Scientist: Let's set out the two chains first. The target is a Rieske (2Fe-2S) protein from an unclassified Methylobacterium, possibly one domain of it.
Target: MMASTEVLLGFIDQIPVGEGRTFRVADLEIAVFHTAEGAVYATQAFCPHRQGPLADGLLGGTTLMCPLHDRTFDLRSGCGTSHEQLGLATYPTRVSDGEIWLHPVPSPAREAAE
Starting binder, a 67-residue minibinder: PTIEEIVRRIFIKIFKEFRRTGDVQRFFDDLERELREALGDKAEEFMESPEGDRLMIRLFREEKRAR

Backbone model:
Amino acid sequence: MMASTEVLLGFIDQIPVGEGRTFRVADLEIAVFHTAEGAVYATQAFCPHRQGPLADGLLGGTTLMCPLHDRTFDLRSGCGTSHEQLGLATYPTRVSDGEIWLHPVPSPAREAAE
Amino acid sequence: PTIEEIVRRIFIKIFKEFRRTGDVQRFFDDLERELREALGDKAEEFMESPEGDRLMIRLFREEKRAR
Repeated sequence: MMASTEVLLGFIDQIPVGEGRTFRVADLEIAVFHTAEGAVYATQAFCPHRQGPLADGLLGGTTLMCPLHDRTFDLRSGCGTSHEQLGLATYPTRVSDGEIWLHPVPSPAREAAE
Repeated sequence: PTIEEIVRRIFIKIFKEFRRTGDVQRFFDDLERELREALGDKAEEFMESPEGDRLMIRLFREEKRAR
């Protein structure tokens, strides 16, 4: 009904570069990551394998490692990048004037492009 | 040393390299290798356990704060 479906999450500097933070958006929990390139990416908050809290994981470039296991994911596509086929739902985001805007409709994970 | 102490020591060493390299795949490969070398079959058993899960979350949180 509304012309815009984006939700304001807050200022990008709330998330240190190379780290992630969990946000609650309505009934959803979403992990948002601030990369060294200055971009942000949003995913489901918990790893699909064992429900690891992804915001606590390891971020290198756009690759995210779940803290519970050595599962890795590409933040851009949500695709698994280790030997697993499991992926992450992602949420489209953008940064404008230092503020993070989120579309709260998840995109399903995609297979890695090979 | 306990399994937890061994895992913590290896994690800290490899995380220091990660701070330098930013290479997540290398972190993953090195951690798996060194845990298997130190713990043998117990590495997989521990890392699949609830105790292993809790330790890994704690270590990630601690090392990020340590900077």
Where does the binder sit?

Colleague: On a patch with a greasy middle and a charged rim. The target offers Leu58, Met65, Pro53, Pro67 and Leu68 for hydrophobic contact, with Glu19, Arg50, Asp56 and Asp70 around them. The binder's Phe15, Phe18 and Phe60 meet the target's Leu58, and its Phe27 spans Leu58 and Met65. At the rim, binder Asp53 pairs with target Arg50, Arg61 with Asp56, and Arg67 with Glu19. Structures and binding effects alike are a model's estimates, with no laboratory measurement behind them.

Scientist: The first round is F28W, on the binder's second helix. What happens?

Colleague: Predicted binding is stronger, so W28 enters the template. Phe28 rests on the target's Met65 and Asp70; Trp28 keeps both and adds His69. The larger aromatic surface probably helps by covering more of the target.

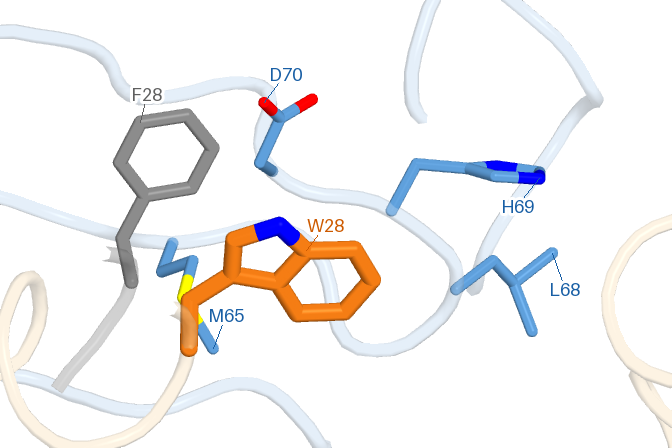
Close-up of F28W, with the old side chain in gray, the new one in orange and target residues Met65, Leu68, His69 and Asp70 in blue. Dashes in these pictures mark polar contacts in a single prediction; some don't hold up in repeat predictions, and the text doesn't count them.

Scientist: Next is F15S, on the first helix.

Colleague: This one is expected to be a weaker binder, and the template stays. Phe15 lies against the target's Leu58, whereas Ser15 makes no steady contact. A small polar side chain likely gives up hydrophobic contact that Leu58 can offer.

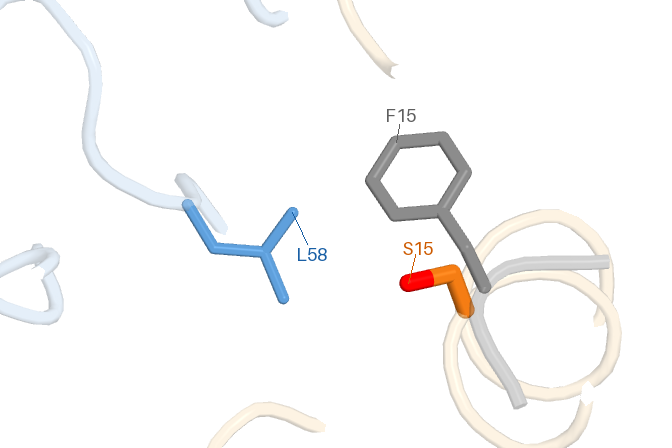
Close-up of F15S beside the target's Leu58.

Scientist: Now a joint round: I12N/I14H/Q25L/W28N. Two substitutions are on helix 1 and two on helix 2.

Colleague: Together they are computed to be favorable, and all four join the template. Positions 12 and 14 touch nothing on the target before or after. Gln25 had no steady contact, but Leu25 reaches the target's Thr63 and Thr72. Asn28 gives up Trp28's contacts with His69 and Asp70, keeps Met65 and gains Thr72. Leu25's new contact may contribute, but the round can't divide the credit.

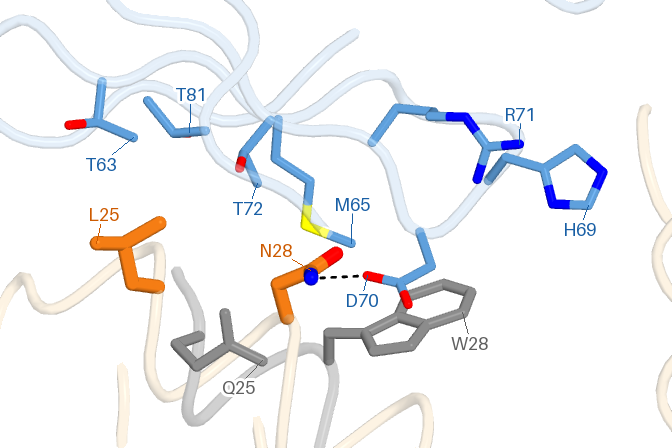
Close-up of W28N and Q25L, with target residues including Thr63, Met65, Asp70 and Thr72.

Scientist: What about F18W/V24Y/L25Q/L31V?

Colleague: Predicted binding is much weaker, so the template is unchanged. Trp18 still covers the target's Leu58, but Tyr24 loses Leu59 and Thr63, which Val24 touches. Gln25 loses Thr63 and Thr72, and residue 31 matters little to the contacts either way. Asn28 also drops Met65 and Thr72. One plausible reason is that a bulky Tyr24 fits poorly where Val24 sat, though four changes at once leave the blame shared.

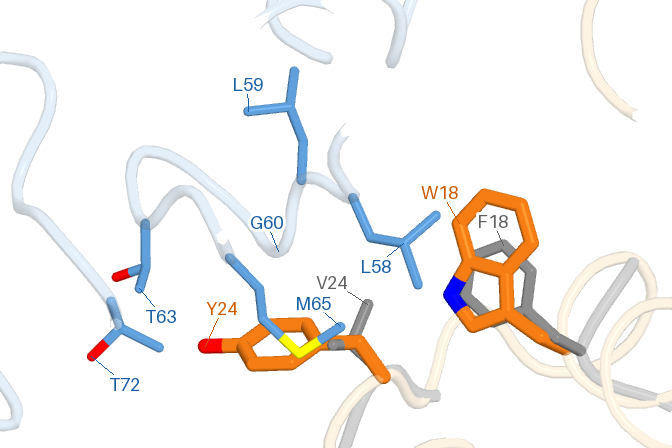
Close-up of V24Y and F18W, the old binder laid onto the new pose, with target residues including Leu58, Gly60, Thr63 and Met65.

Scientist: The next set is G22P/F60L/K64Q: one loop position and two on helix 4.

Colleague: The trio is expected to be a weaker binder, and it isn't kept. Pro22 loses a marginal touch on the target's Gly60. Leu60 holds Leu58 and Pro67 but not Met65. Lys64's side chain hydrogen-bonds to the backbone of target residues Ala55, Asp56 and Gly57; Gln64 keeps only the last two. The shorter, uncharged Gln may reach less well, but no single change can be blamed.

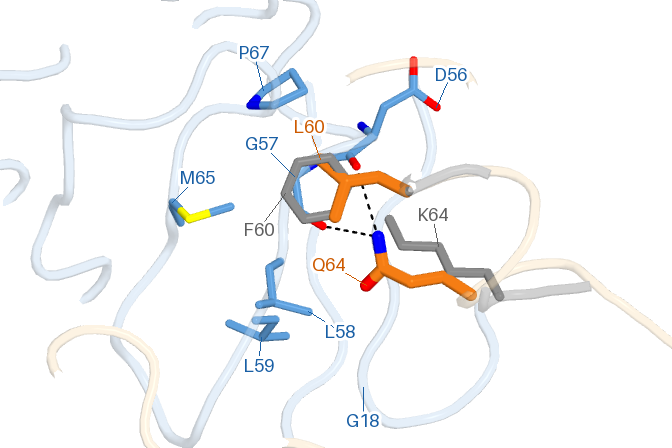
Close-up of K64Q and F60L, with target residues including Asp56, Gly57, Leu58, Met65 and Pro67.

Scientist: Take V24F alone, then.

Colleague: It is computed to be strongly unfavorable; Val24 remains. Oddly, Phe24 touches the same five target residues as Val24: Leu58, Leu59, Gly60, Thr63 and Met65. The losses are next door, where Leu25 leaves Thr63 and Thr72, and Asn28 leaves Thr72. The larger ring probably displaces its neighbors.

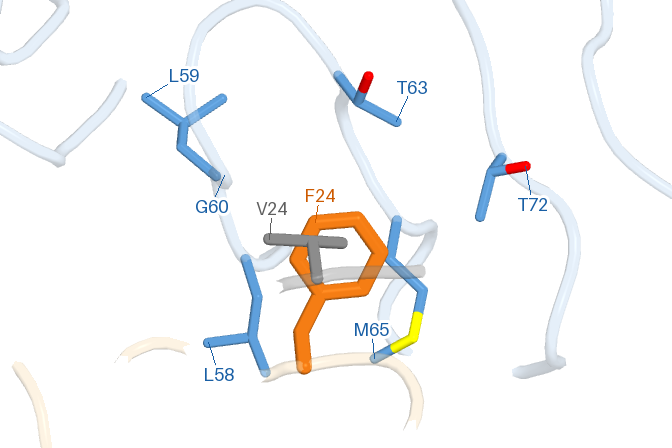
Close-up of V24F, with target residues including Leu58, Leu59, Gly60, Thr63 and Met65.

Scientist: Position 28 comes up again, with N28F.

Colleague: Predicted binding is weaker, and Asn28 stays in the template. Phe28 actually touches more of the target, adding His69, Asp70 and Ser82 to Met65 and Thr72. Meanwhile binder Glu32 moves off Asp70. Contact count doesn't explain this result; perhaps a large greasy ring suits this partly polar spot less well than Asn.

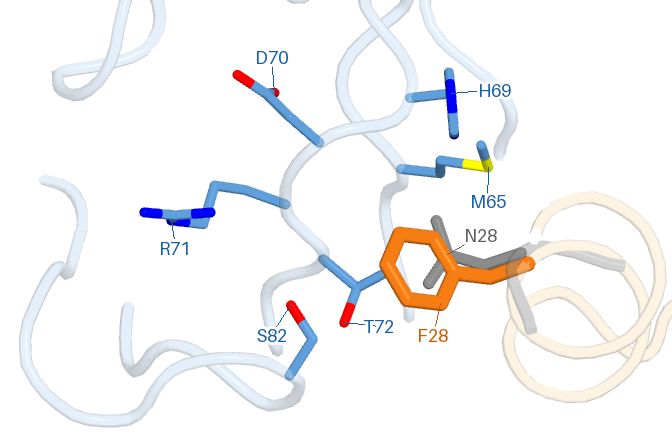
Close-up of N28F, with target residues including Met65, His69, Asp70, Thr72 and Ser82.

Scientist: And N28Y, which puts a hydroxyl on that ring?

Colleague: It is expected to be a much weaker binder, so the template holds. Tyr28 meets the target's Met65, His69 and Asp70 but loses Thr72. Around it, Val24 loses Gly60 and Thr63, and Leu25 loses Thr63. The bulk of the ring seems a likelier problem than its polarity, since the neighbors shift.

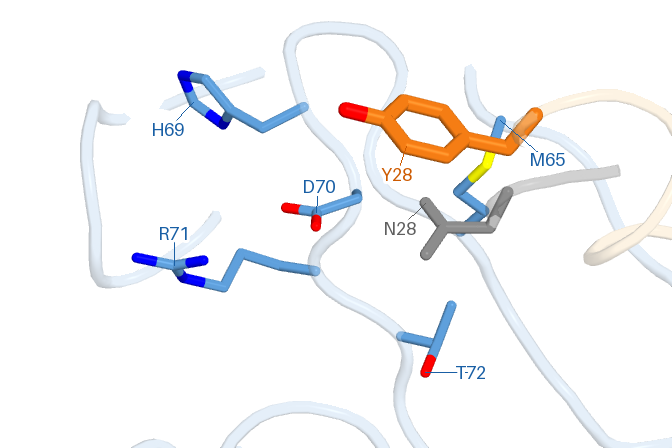
Close-up of N28Y, with target residues including Met65, His69, Asp70 and Thr72.

Scientist: Next, V24F/N28R/D53Q/K64R, spread over helices 2 and 4.

Colleague: Predicted binding is far weaker, and none is adopted. The model doesn't settle on a reliable placement for this binder, so there are no new contacts to interpret. What is at stake is clear: Val24's hydrophobic contacts, Asn28's place by Met65 and Thr72, Asp53's salt bridge to the target's Arg50, and Lys64's hydrogen bonds. Gln53 carries no charge to pair with Arg50, which may be part of the trouble.

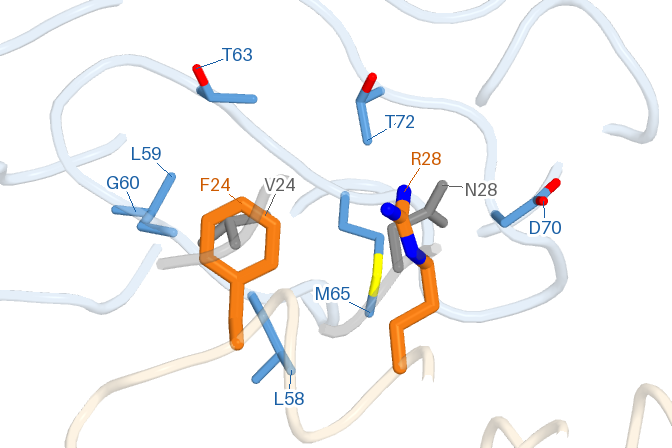
Close-up of V24F and N28R, with target residues including Leu58, Thr63, Met65, Asp70 and Thr72.

Scientist: How does L25F/N28G/E48R fare?

Colleague: As a set it is computed to be unfavorable, and the template stands. Phe25 keeps Leu25's contacts with the target's Thr63 and Thr72. Arg48 keeps the hydrogen bond to Arg50, as expected when residue 48's backbone makes it. Gly28, however, only grazes Met65 and loses Thr72. Having no side chain to offer there is a likely cost, though not an isolated one.

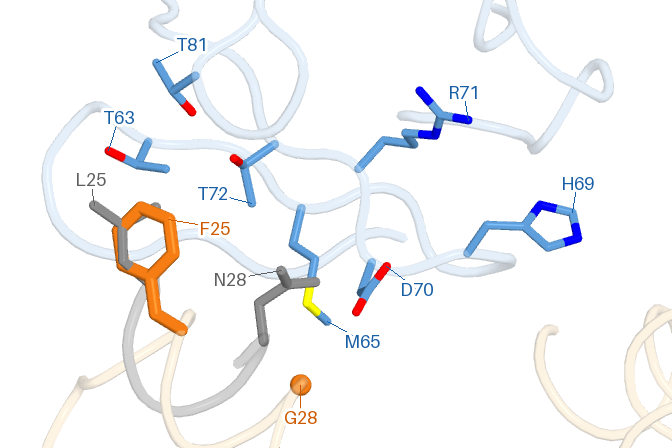
Close-up of L25F and N28G, with target residues including Thr63, Met65, Asp70 and Thr72.

Scientist: The following round is L31F/E32S/F60L.

Colleague: Predicted binding is stronger, and all three enter the template. Phe31 has no steady target contact. Glu32 sits near the target's Asp70, negative beside negative; Ser32 only skims it. Leu60 keeps Leu58 and Pro67 while losing Met65. Relief of the charge clash is a reasonable guess, but the three aren't separated. F60L also appeared in the weaker trio with G22P and K64Q, so its own effect is open.

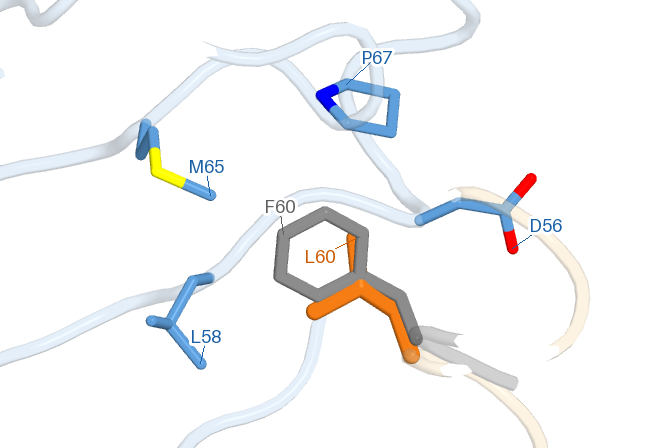
Close-up of F60L, with target residues Asp56, Leu58, Met65 and Pro67.

Scientist: On that template, F31I/I57Q/K64R?

Colleague: This combination is expected to be a weaker binder and is dropped. Residue 31 still touches nothing. Ile57 packs against the target's Pro53 and Leu68, but Gln57 keeps only Leu68. Arg64 loses contact with Glu19 and the hydrogen bond to Ala55's backbone, while binder Arg61 loses its salt bridge to Asp56. Polar Gln57 probably suits the greasy Pro53 less well, but the blame is shared.

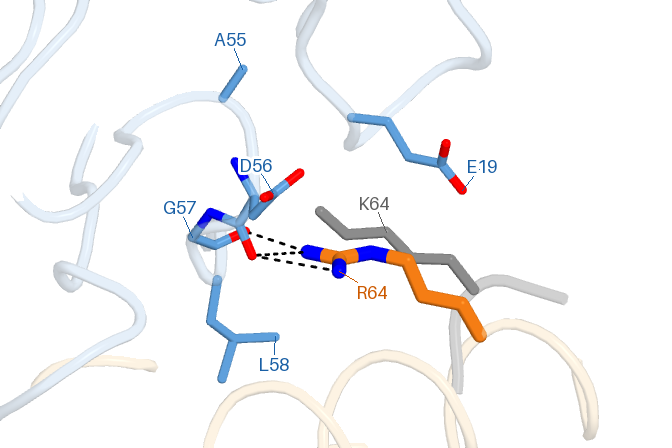
Close-up of K64R, with target residues Glu19, Ala55, Asp56, Gly57 and Leu58.

Scientist: Back to helix 1, with F15M.

Colleague: It is computed to be favorable, so Met15 joins the template. Both Phe15 and Met15 pack on the target's Leu58, so the contacts don't show why Met does better. Its flexible, unbranched chain may simply settle more easily there.

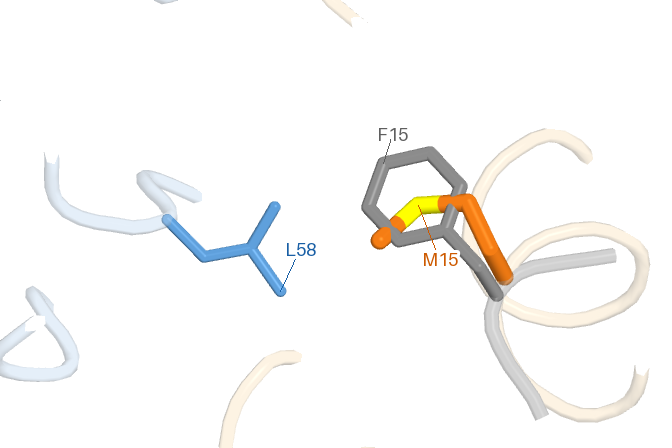
Close-up of F15M beside the target's Leu58.

Scientist: What does R36S do, late in helix 2?

Colleague: Essentially nothing: predicted binding is about the same, and Arg36 stays. Neither side chain contacts the target, which fits the flat result.

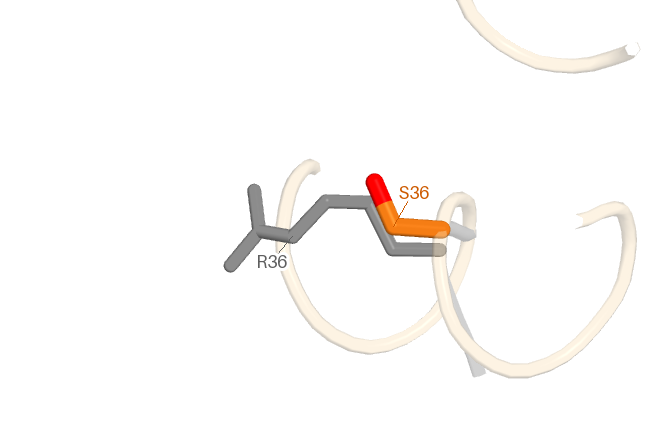
Close-up of R36S, with no target residue close enough to be drawn.

Scientist: And K42R, on helix 3?

Colleague: It is expected to bind about equally well, so the template keeps Lys42. The position is clear of the target, and the positive charge is retained.

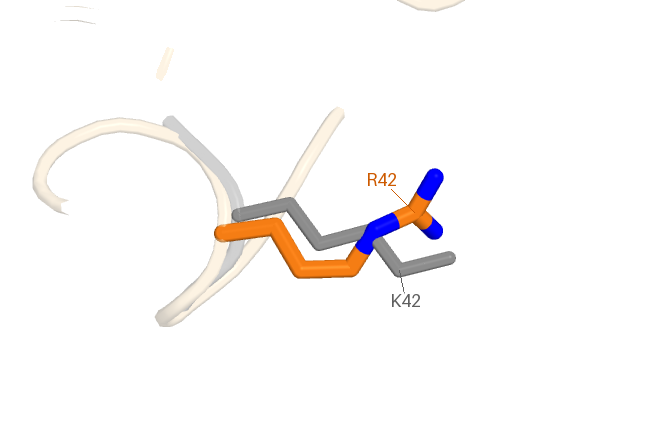
Close-up of K42R, with no target residue close enough to be drawn.

Scientist: Then R26K, on helix 2?

Colleague: Computed binding is again nearly unchanged, and Arg26 remains. This is another like-for-like charge at a position without target contact.

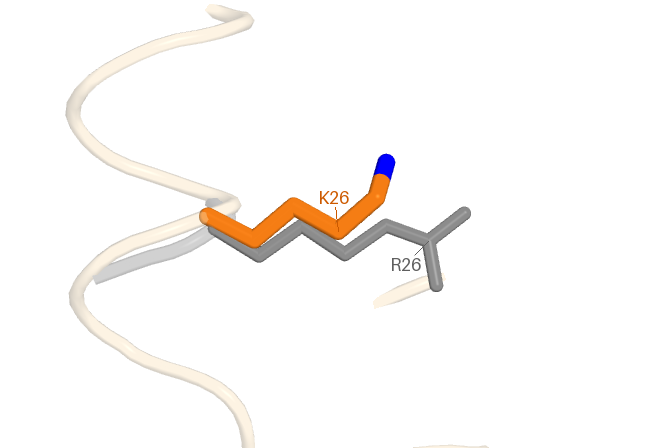
Close-up of R26K, with no target residue close enough to be drawn.

Scientist: Which design stands at the end?

Colleague: The template from the F15M round, predicted to be a far stronger binder than the start.
Final binder: PTIEEIVRRIFNKHMKEFRRTGDVLRFNDDFSRELREALGDKAEEFMESPEGDRLMIRLLREEKRAR

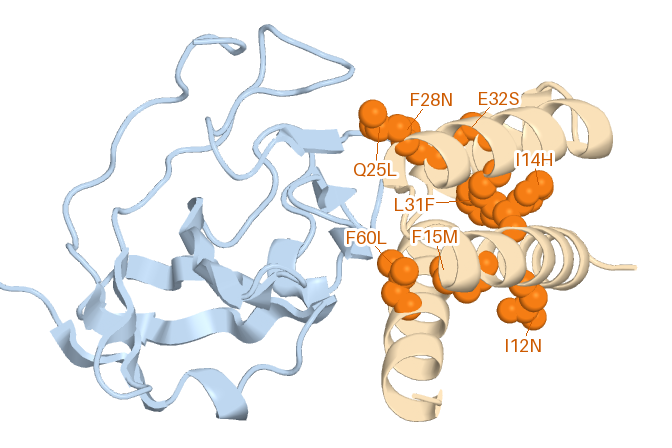
The whole final complex, target in pale blue and binder in pale orange, with side chains that differ from the start as orange spheres.

Scientist: So what does this target want from a binder?

Colleague: The predictions favor a hydrophobic core over the target's Leu58 and Met65, built from binder Met15, Phe18, Val24, Phe27 and Leu60. At 15, Met beats Phe and Ser does worse than Phe. At 24, keep compact Val: Phe alone is much weaker, and sets carrying Phe or Tyr also fail. Leu25 suits Thr63 and Thr72, though only joint rounds support it.

Scientist: And position 28?

Colleague: It depends on context. Trp improves on Phe in the starting design, but once Asn28 sits beside Leu25, Phe and Tyr are both weaker. Asn28 finally touches Met65, Asp70 and Thr72 and hydrogen-bonds to Asp70's backbone. Sets with Gly or Arg there also do worse.

Around the rim, match charges: Asp53 to the target's Arg50, Arg61 to Asp56, Arg67 to Glu19. Keep Lys64 near Glu19 and Ala55, since every set replacing it is weaker, and keep Ile57 against Pro53 and Leu68. Avoid negative charge facing Asp70, a tentative lesson from a joint round. Substitutions away from the interface, such as those at 26, 36 and 42, are expected to change little.